# Engineering a nanobody against ClpS

The target is the ATP-dependent Clp protease adapter protein ClpS from Nostocales.

Target sequence: MSVETIEKRSTSRQLAPRYRVLLHNDDYNSMEYVVKVLMTTVTSITQPQAVSIMMEAHHNGLALVISCAQEHAEFYCETLTNHGLISTIEPDE

Starting nanobody, numbered sequentially along the chain: QVQLVESGGGLVQAGGSLRLSCAASGSLSDLAQWGWYRQAPGKQRELVAAIFFDDFRLYADSVKGRFTLSRDNAKNTVYLQMNSLKPEDTAVYYCNVYQSGDYWGQGTQVTVSS

A model of the two together, with the target as the first chain:
Amino acid sequence: MSVETIEKRSTSRQLAPRYRVLLHNDDYNSMEYVVKVLMTTVTSITQPQAVSIMMEAHHNGLALVISCAQEHAEFYCETLTNHGLISTIEPDE
Amino acid sequence: QVQLVESGGGLVQAGGSLRLSCAASGSLSDLAQWGWYRQAPGKQRELVAAIFFDDFRLYADSVKGRFTLSRDNAKNTVYLQMNSLKPEDTAVYYCNVYQSGDYWGQGTQVTVSS
């Protein structure tokens, strides 16, 4: 009982998982546009950080935008996609 | 820690040229991103130009064809050559290094008189 209760509480904290919001390479949008959409969607990132994210996606095909709660990650991913960017989410392990 | 010192700003007539320099000291990463940003009175700071570890260069549309970003790795210095200057280029210009965080210079004033 007590051991299972402790594991449940510990598991519940660990099972309130963060999600990674990812940006994929995009051959259609200008780099200035990508930076603008990133900053207006995820207001916690700075201009140099948004430039870095855009460049990593360009160079490596994929970049991490932010790790956050699932509800926020879904909102960011949807918003980025609605602005013409290619975005996905995945659990943050 | 990275410290950045900008230089080369000043007053210039429209159509003129200036060359800005930004020298870095401290623990500069080989993968660092360098950038020039500017802020005019009453406006938000905007990207002017950036250079990445692989020498890829990005320019704001408003400066393309007029400004050229270059790097001297031996001196840990980047340069912004600004040609065909216009009054709307008047701003404080800031150097930035992004690696594991943002590092900013104190800025250098560029004033373009009509």

All structures and binding changes described here are computed predictions, not laboratory measurements.

## Design 1: F53->P

The F53->P variant is predicted to bind more tightly than the starting nanobody. Neither residue at this CDR2 position makes lasting contact with ClpS, so contacts do not explain the gain. Proline restricts the backbone and may favor a useful loop shape. This variant becomes the parent sequence, on which the next design is built.

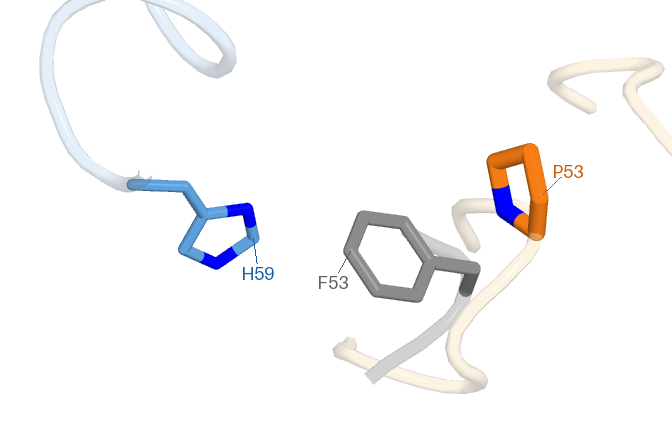
Replacement F53->P near target H59, with the old side chain in gray, the new one in orange and the target in blue. Only one of the repeated predictions is pictured each time, with dashes for its possible hydrogen bonds; some don't hold up in repeat predictions, and the text doesn't count them.

## Design 2: F52->S/D54->S

With F52->S/D54->S, the variant is expected to outperform the parent sequence. In CDR2, F52 lies against target V51 and M55, whereas serine only grazes M55. Binder position 54 brushes target H59 before and after, and binder F56 gains contact with target H58. Removing the ring may let the loop settle differently, though neither replacement can be credited alone. Both are carried forward.

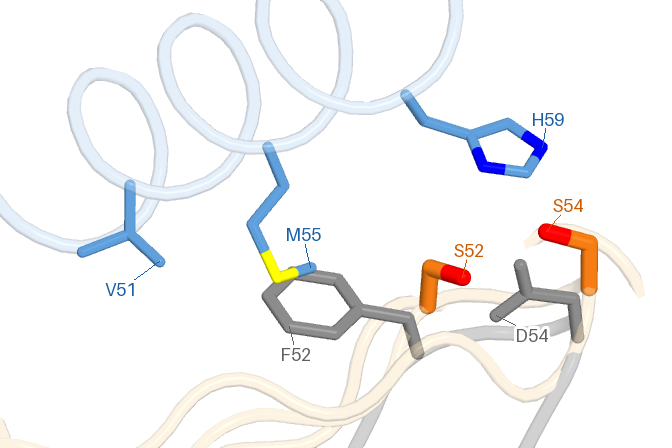
Replacements F52->S/D54->S with target V51, M55 and H59.

## Design 3: S52->A/N96->W

The prediction for S52->A/N96->W is severely impaired binding. In the parent sequence, binder S52 skims target M55, and N96 in CDR3 rests against target P48. The variant cannot be placed reliably, so its contacts are unknown. Tryptophan may be too bulky beside P48, but the loss of the serine hydroxyl could also matter. Neither replacement is kept.

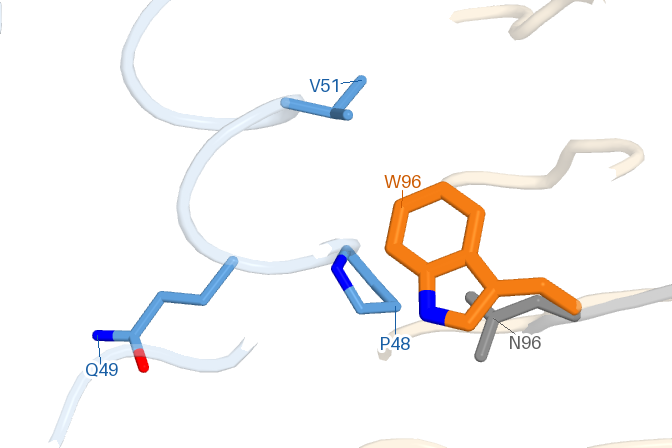
Replacement N96->W, overlaid on the parent's pose, with target P48, Q49 and V51.

## Design 4: A50->K/Y98->I

Once A50->K/Y98->I is made, the nanobody is predicted to grip ClpS far more loosely. Beforehand, A50 in CDR2 touches target M55, and Y98 in CDR3 covers target P48, Q49 and S52. Afterward, no dependable arrangement emerges. A long, charged lysine plausibly fits poorly against methionine, although its effect is not separated from that of isoleucine. The parent sequence stands.

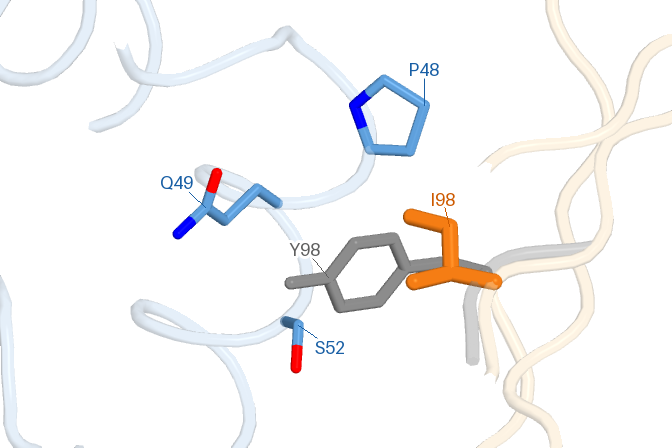
Replacement Y98->I, overlaid on the parent's pose, with target P48, Q49 and S52.

## Design 5: S52->R/F56->W

The S52->R/F56->W change decreases predicted affinity. Arginine lies along target M55 and hydrogen-bonds to target S52, while tryptophan extends the CDR2 ring's reach from target M55 and H58 to H59. However, Q33 in CDR1 loses its hydrogen bond to the backbone of target S52. The larger side chains may gain their contacts at the expense of the existing fit, and both are dropped.

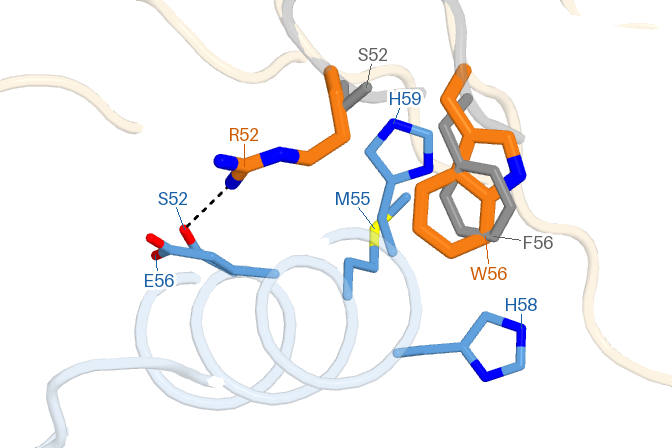
Replacements S52->R/F56->W with target S52, M55, E56, H58 and H59.

## Design 6: A50->G/S52->T

The computed effect of A50->G/S52->T is to reduce binding. Glycine gives up most of alanine's contact with target M55, while threonine meets that methionine more fully than serine does. Binder F56 reaches target H59, but binder Q33 loses its hydrogen bonds to the backbone of target P48 and S52. This suggests that repacking CDR2 can disturb CDR1. The parent sequence is retained.

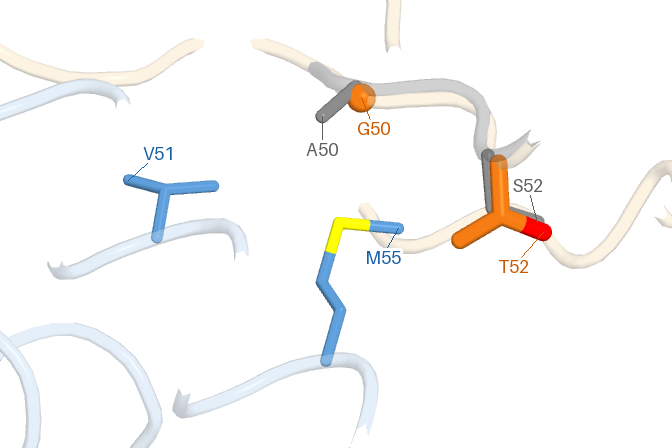
Replacements A50->G/S52->T with target V51 and M55.

## Design 7: S52->Q/S54->K

Compared with the parent sequence, the S52->Q/S54->K variant is predicted to bind much more weakly. Binder S52 and S54 lightly touch target M55 and H59, respectively, and their longer successors yield no trustworthy complex. Lysine's positive charge may be unwelcome near the histidine, but there are no new contacts to confirm this. The pair is discarded.

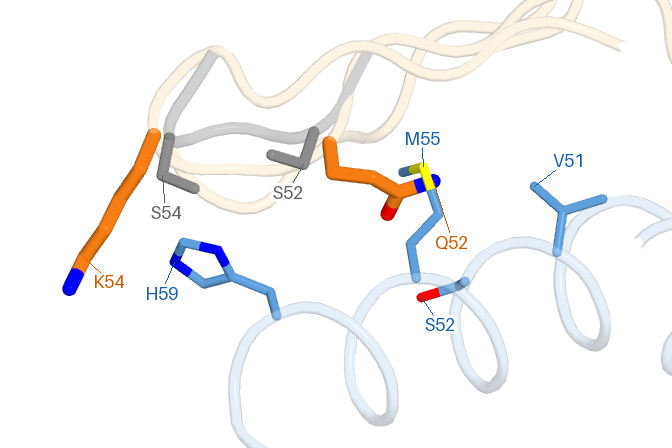
Replacements S52->Q/S54->K, overlaid on the parent's pose, with target V51, S52, M55 and H59.

## Design 8: F56->Y/D102->Y

If F56->Y/D102->Y goes ahead, the parent sequence is expected to be by far the better binder. Binder Y56 keeps the contacts with target M55 and H58, hydrogen-bonds to H58 and reaches H59. In CDR3, Y102 preserves aspartate's interactions with target T46 and P48 and adds a hydrogen bond to Q49. These contacts do not account for the loss, a reminder that a busier interface need not be a better one. Neither tyrosine is kept.

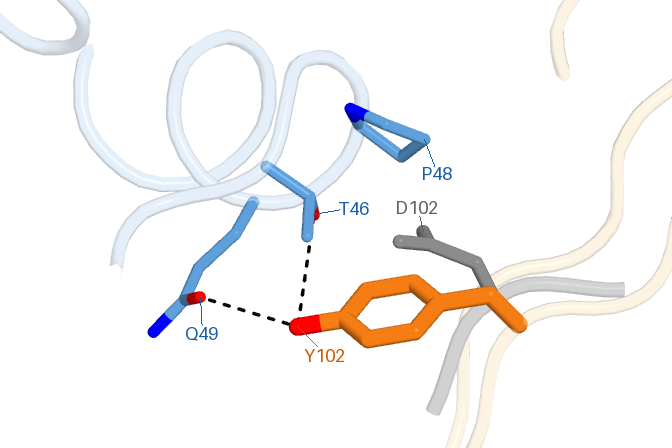
Replacement D102->Y with target T46, P48 and Q49.

## Design 9: S52->V/F56->S

For S52->V/F56->S, the prediction is impaired binding. Valine sits more firmly against target M55 than binder S52 does. At binder position 56, a ring resting on target M55 and H58 gives way to a serine that only skims M55 and H59. Either the lost ring surface or the branched valine could be responsible. The parent sequence is unchanged.

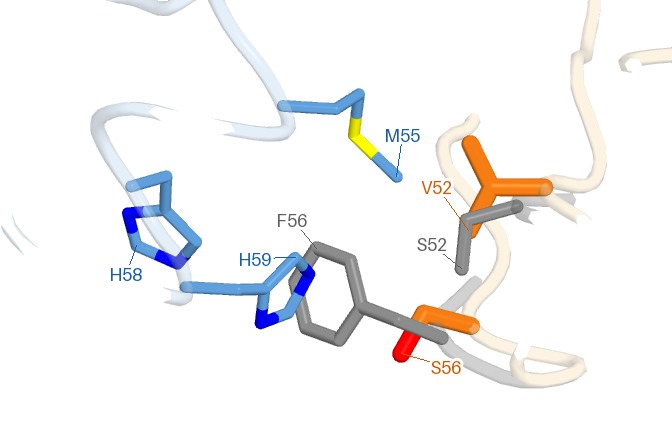
Replacements S52->V/F56->S with target M55, H58 and H59.

## Design 10: F56->W/N96->D

After F56->W/N96->D, the modelled grip on ClpS is looser. Binder position 56 still meets target M55 and H58, and position 96 still meets target P48, so the contacts offer no explanation. Aspartate resembles asparagine in shape, but burying its charge against proline may be costly, as may tryptophan's bulk. Both replacements are set aside.

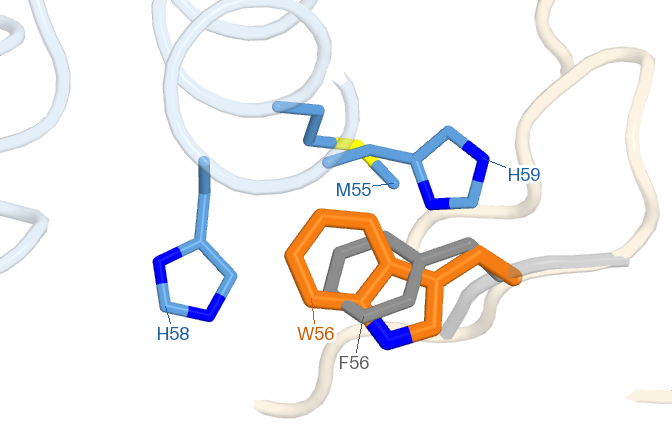
Replacement F56->W with target M55, H58 and H59.

## Design 11: D102->T

The D102->T replacement lowers the nanobody's predicted affinity. Aspartate touches target T46 and P48 and hydrogen-bonds to T46, whereas threonine retains only the P48 contact. A new hydrogen bond between binder S54 and target H59 apparently does not compensate. The link to T46 therefore seems useful, and the binder keeps D102.

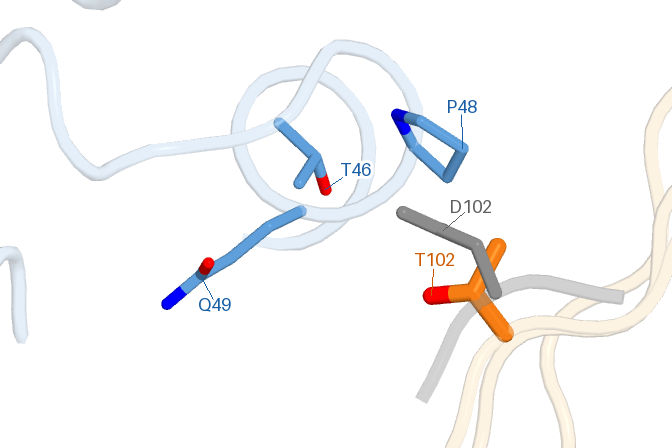
Replacement D102->T with target T46, P48 and Q49.

## Design 12: L58->R

What L58->R does, in the prediction, is sharply reduce binding. This CDR2 leucine nestles against target M31, M54 and M55, and with arginine no reliable complex is found. The methionines form a nonpolar patch that probably suits leucine and offers a charged group little in exchange for shedding water. Leucine stays.

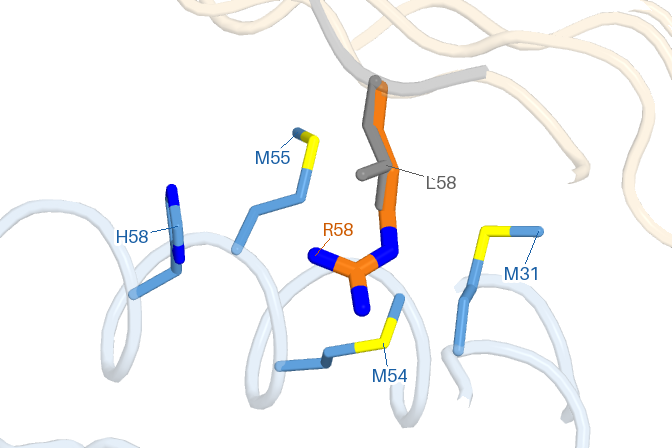
Replacement L58->R, overlaid on the parent's pose, with target M31, M54, M55 and H58.

## Design 13: S52->N

The S52->N variant is predicted to bind far more weakly than the parent sequence. Binder S52 makes only glancing contact with target M55, yet asparagine leaves the binding arrangement uncertain. Size alone is an inadequate explanation, since designs with phenylalanine or arginine here still dock. An effect on loop shape is possible. Serine is retained.

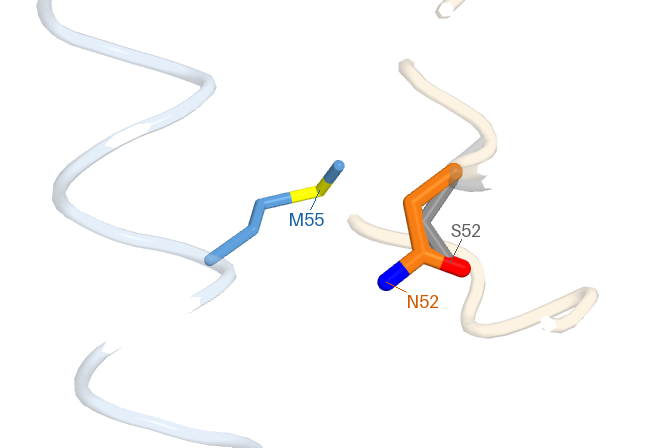
Replacement S52->N, overlaid on the parent's pose, with target M55.

## Design 14: S54->D/F56->D

With S54->D/F56->D in place, the nanobody is expected to outperform the parent sequence. Restoring binder D54 firms up a light contact with target H59. Binder D56 gives up the ring's contacts with target M55 and H58 and instead touches and hydrogen-bonds to H59, while binder S52 settles against M55. Carboxylates can accept hydrogen bonds from histidine and attract its protonated form, which may explain the gain. The pair enters the parent sequence together.

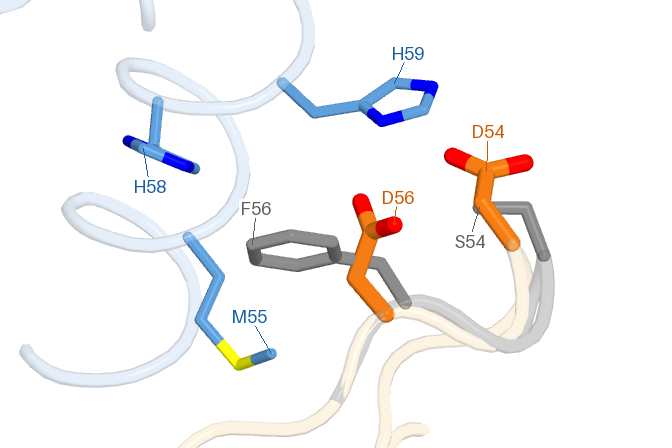
Replacements S54->D/F56->D with target M55, H58 and H59.

## Design 15: Q33->A/D56->F

The computed result for Q33->A/D56->F is impaired binding. Alanine loses glutamine's hydrogen bonds to the backbone of target P48 and S52 and merely brushes target S52 and M55. Phenylalanine spreads over target M55, H58 and H59 but lacks aspartate's hydrogen bond to H59. Binder A50 gains contact with target M55, and binder D54 and Y98 hydrogen-bond to target H59 and Q49, respectively. The losses appear to outweigh these gains, and neither replacement is kept.

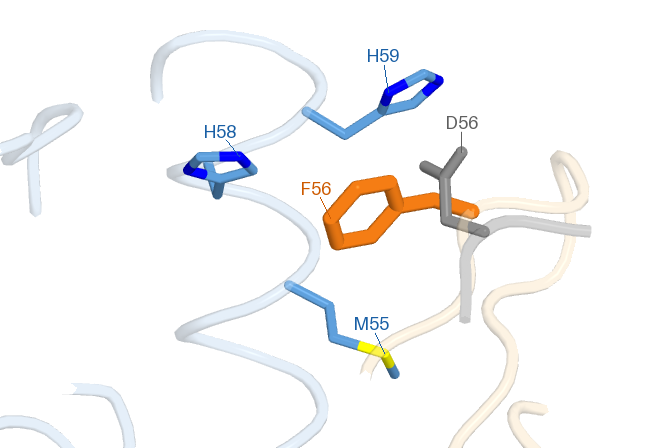
Replacement D56->F with target M55, H58 and H59.

## Design 16: S52->T

Once S52->T is made, the predicted hold on ClpS is much looser. Binder S52 rests against target M55 in this parent sequence, while the threonine variant has no dependable placement. Its extra methyl group may crowd the loop. The milder loss in design 6, where glycine occupies position 50 and the loop differs elsewhere, suggests that the cost depends on neighbors. Serine stays.

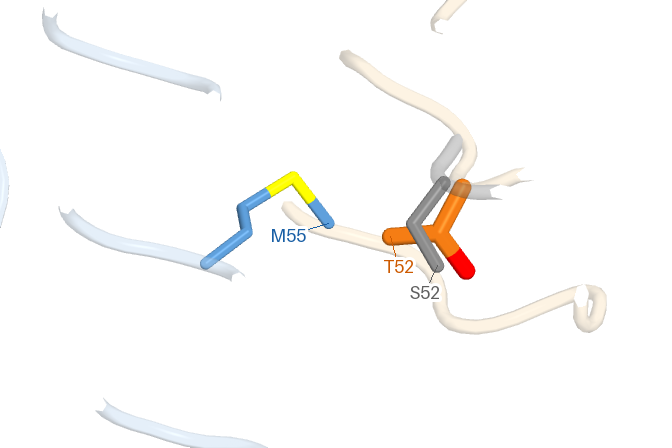
Replacement S52->T, overlaid on the parent's pose, with target M55.

## Design 17: D102->P

The D102->P change greatly decreases modelled affinity. Like threonine, proline touches target P48 but loses the contact and hydrogen bond with target T46. It also removes a backbone amide hydrogen and constrains CDR3, which may add to the penalty. The replacement is rejected.

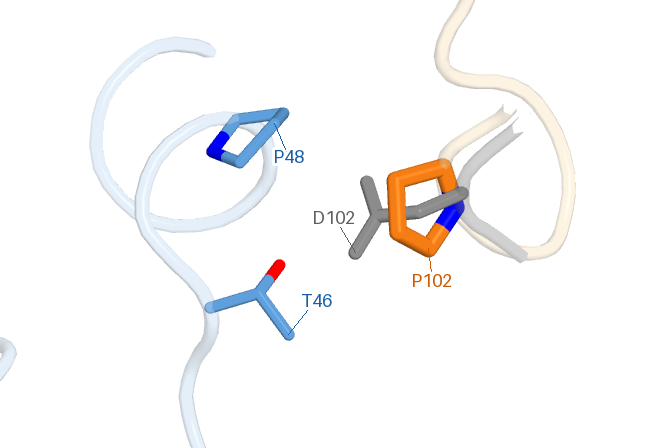
Replacement D102->P with target T46 and P48.

## Design 18: Y98->L

The predicted effect of Y98->L is to leave binding about as it is. Leucine preserves tyrosine's contacts with target P48 and Q49 but not with target S52, and binder S52 eases away from target M55. Nonpolar coverage of P48 and Q49 thus seems sufficient without an aromatic ring. With no clear gain, the parent sequence keeps Y98.

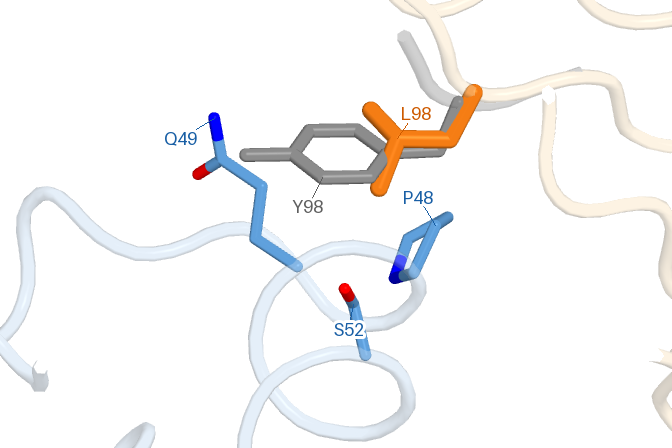
Replacement Y98->L with target P48, Q49 and S52.

## Design 19: D30->S/D56->F

Relative to the parent sequence, the D30->S/D56->F variant is predicted to bind more weakly. Position 30 in CDR1 has no lasting target contact in either form. Phenylalanine again trades the hydrogen bond to target H59 for contact across M55, H58 and H59, while binder S52 and D54 lose their close fit to M55 and H59. Together with design 15, this points to a preference for binder D56, although neither design isolates it. The pair is not adopted.

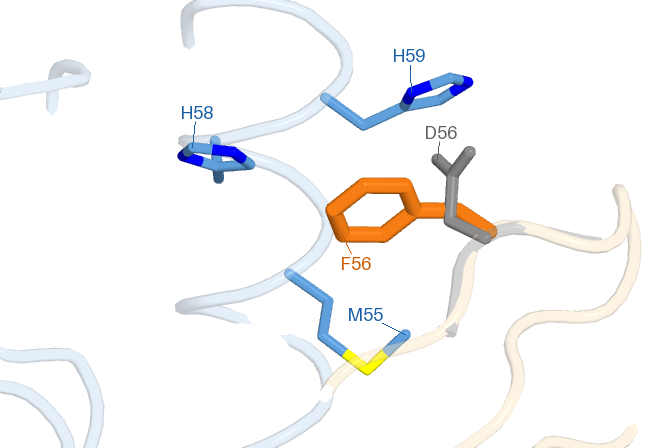
Replacement D56->F with target M55, H58 and H59.

## What ClpS wants from a binder

The best sequence overall is design 14, which has a confidently modelled interface and is predicted to bind far better than the starting nanobody. Its net replacements are F52->S/F53->P/F56->D, since position 54 returns to aspartate.

Final sequence: QVQLVESGGGLVQAGGSLRLSCAASGSLSDLAQWGWYRQAPGKQRELVAAISPDDDRLYADSVKGRFTLSRDNAKNTVYLQMNSLKPEDTAVYYCNVYQSGDYWGQGTQVTVSS

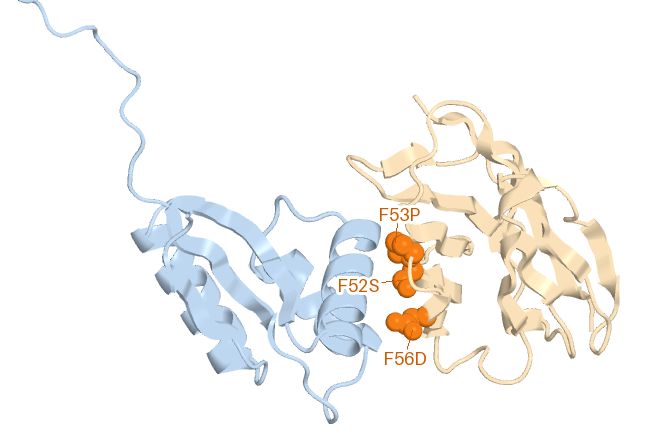
The final complex, with ClpS in pale blue, the nanobody in pale orange and side chains that differ from the start as orange spheres.

The predictions favor a binder that surrounds target P48 with framework Y37 and W104 and with N96 and Y98 of CDR3, where leucine serves about as well at position 98. Hydrogen bonds border this cluster: binder Q33 to the backbone of target P48 and S52, binder R45 to target Q47, and binder D102 to target T46. Nonpolar surfaces are matched by leucines, with binder L47 on target V51 and binder L58 on target M31, M54 and M55.

In CDR2, the favored combination is serine at 52 beside target M55, proline at 53, and aspartates at 54 and 56 facing target H59. The predictions argue against arginine at binder position 58, asparagine or threonine at 52, and threonine or proline at 102. Larger side chains at 50, 56, 96 and 102 also fare poorly, though only in paired replacements, and added contacts alone are no reason to choose them.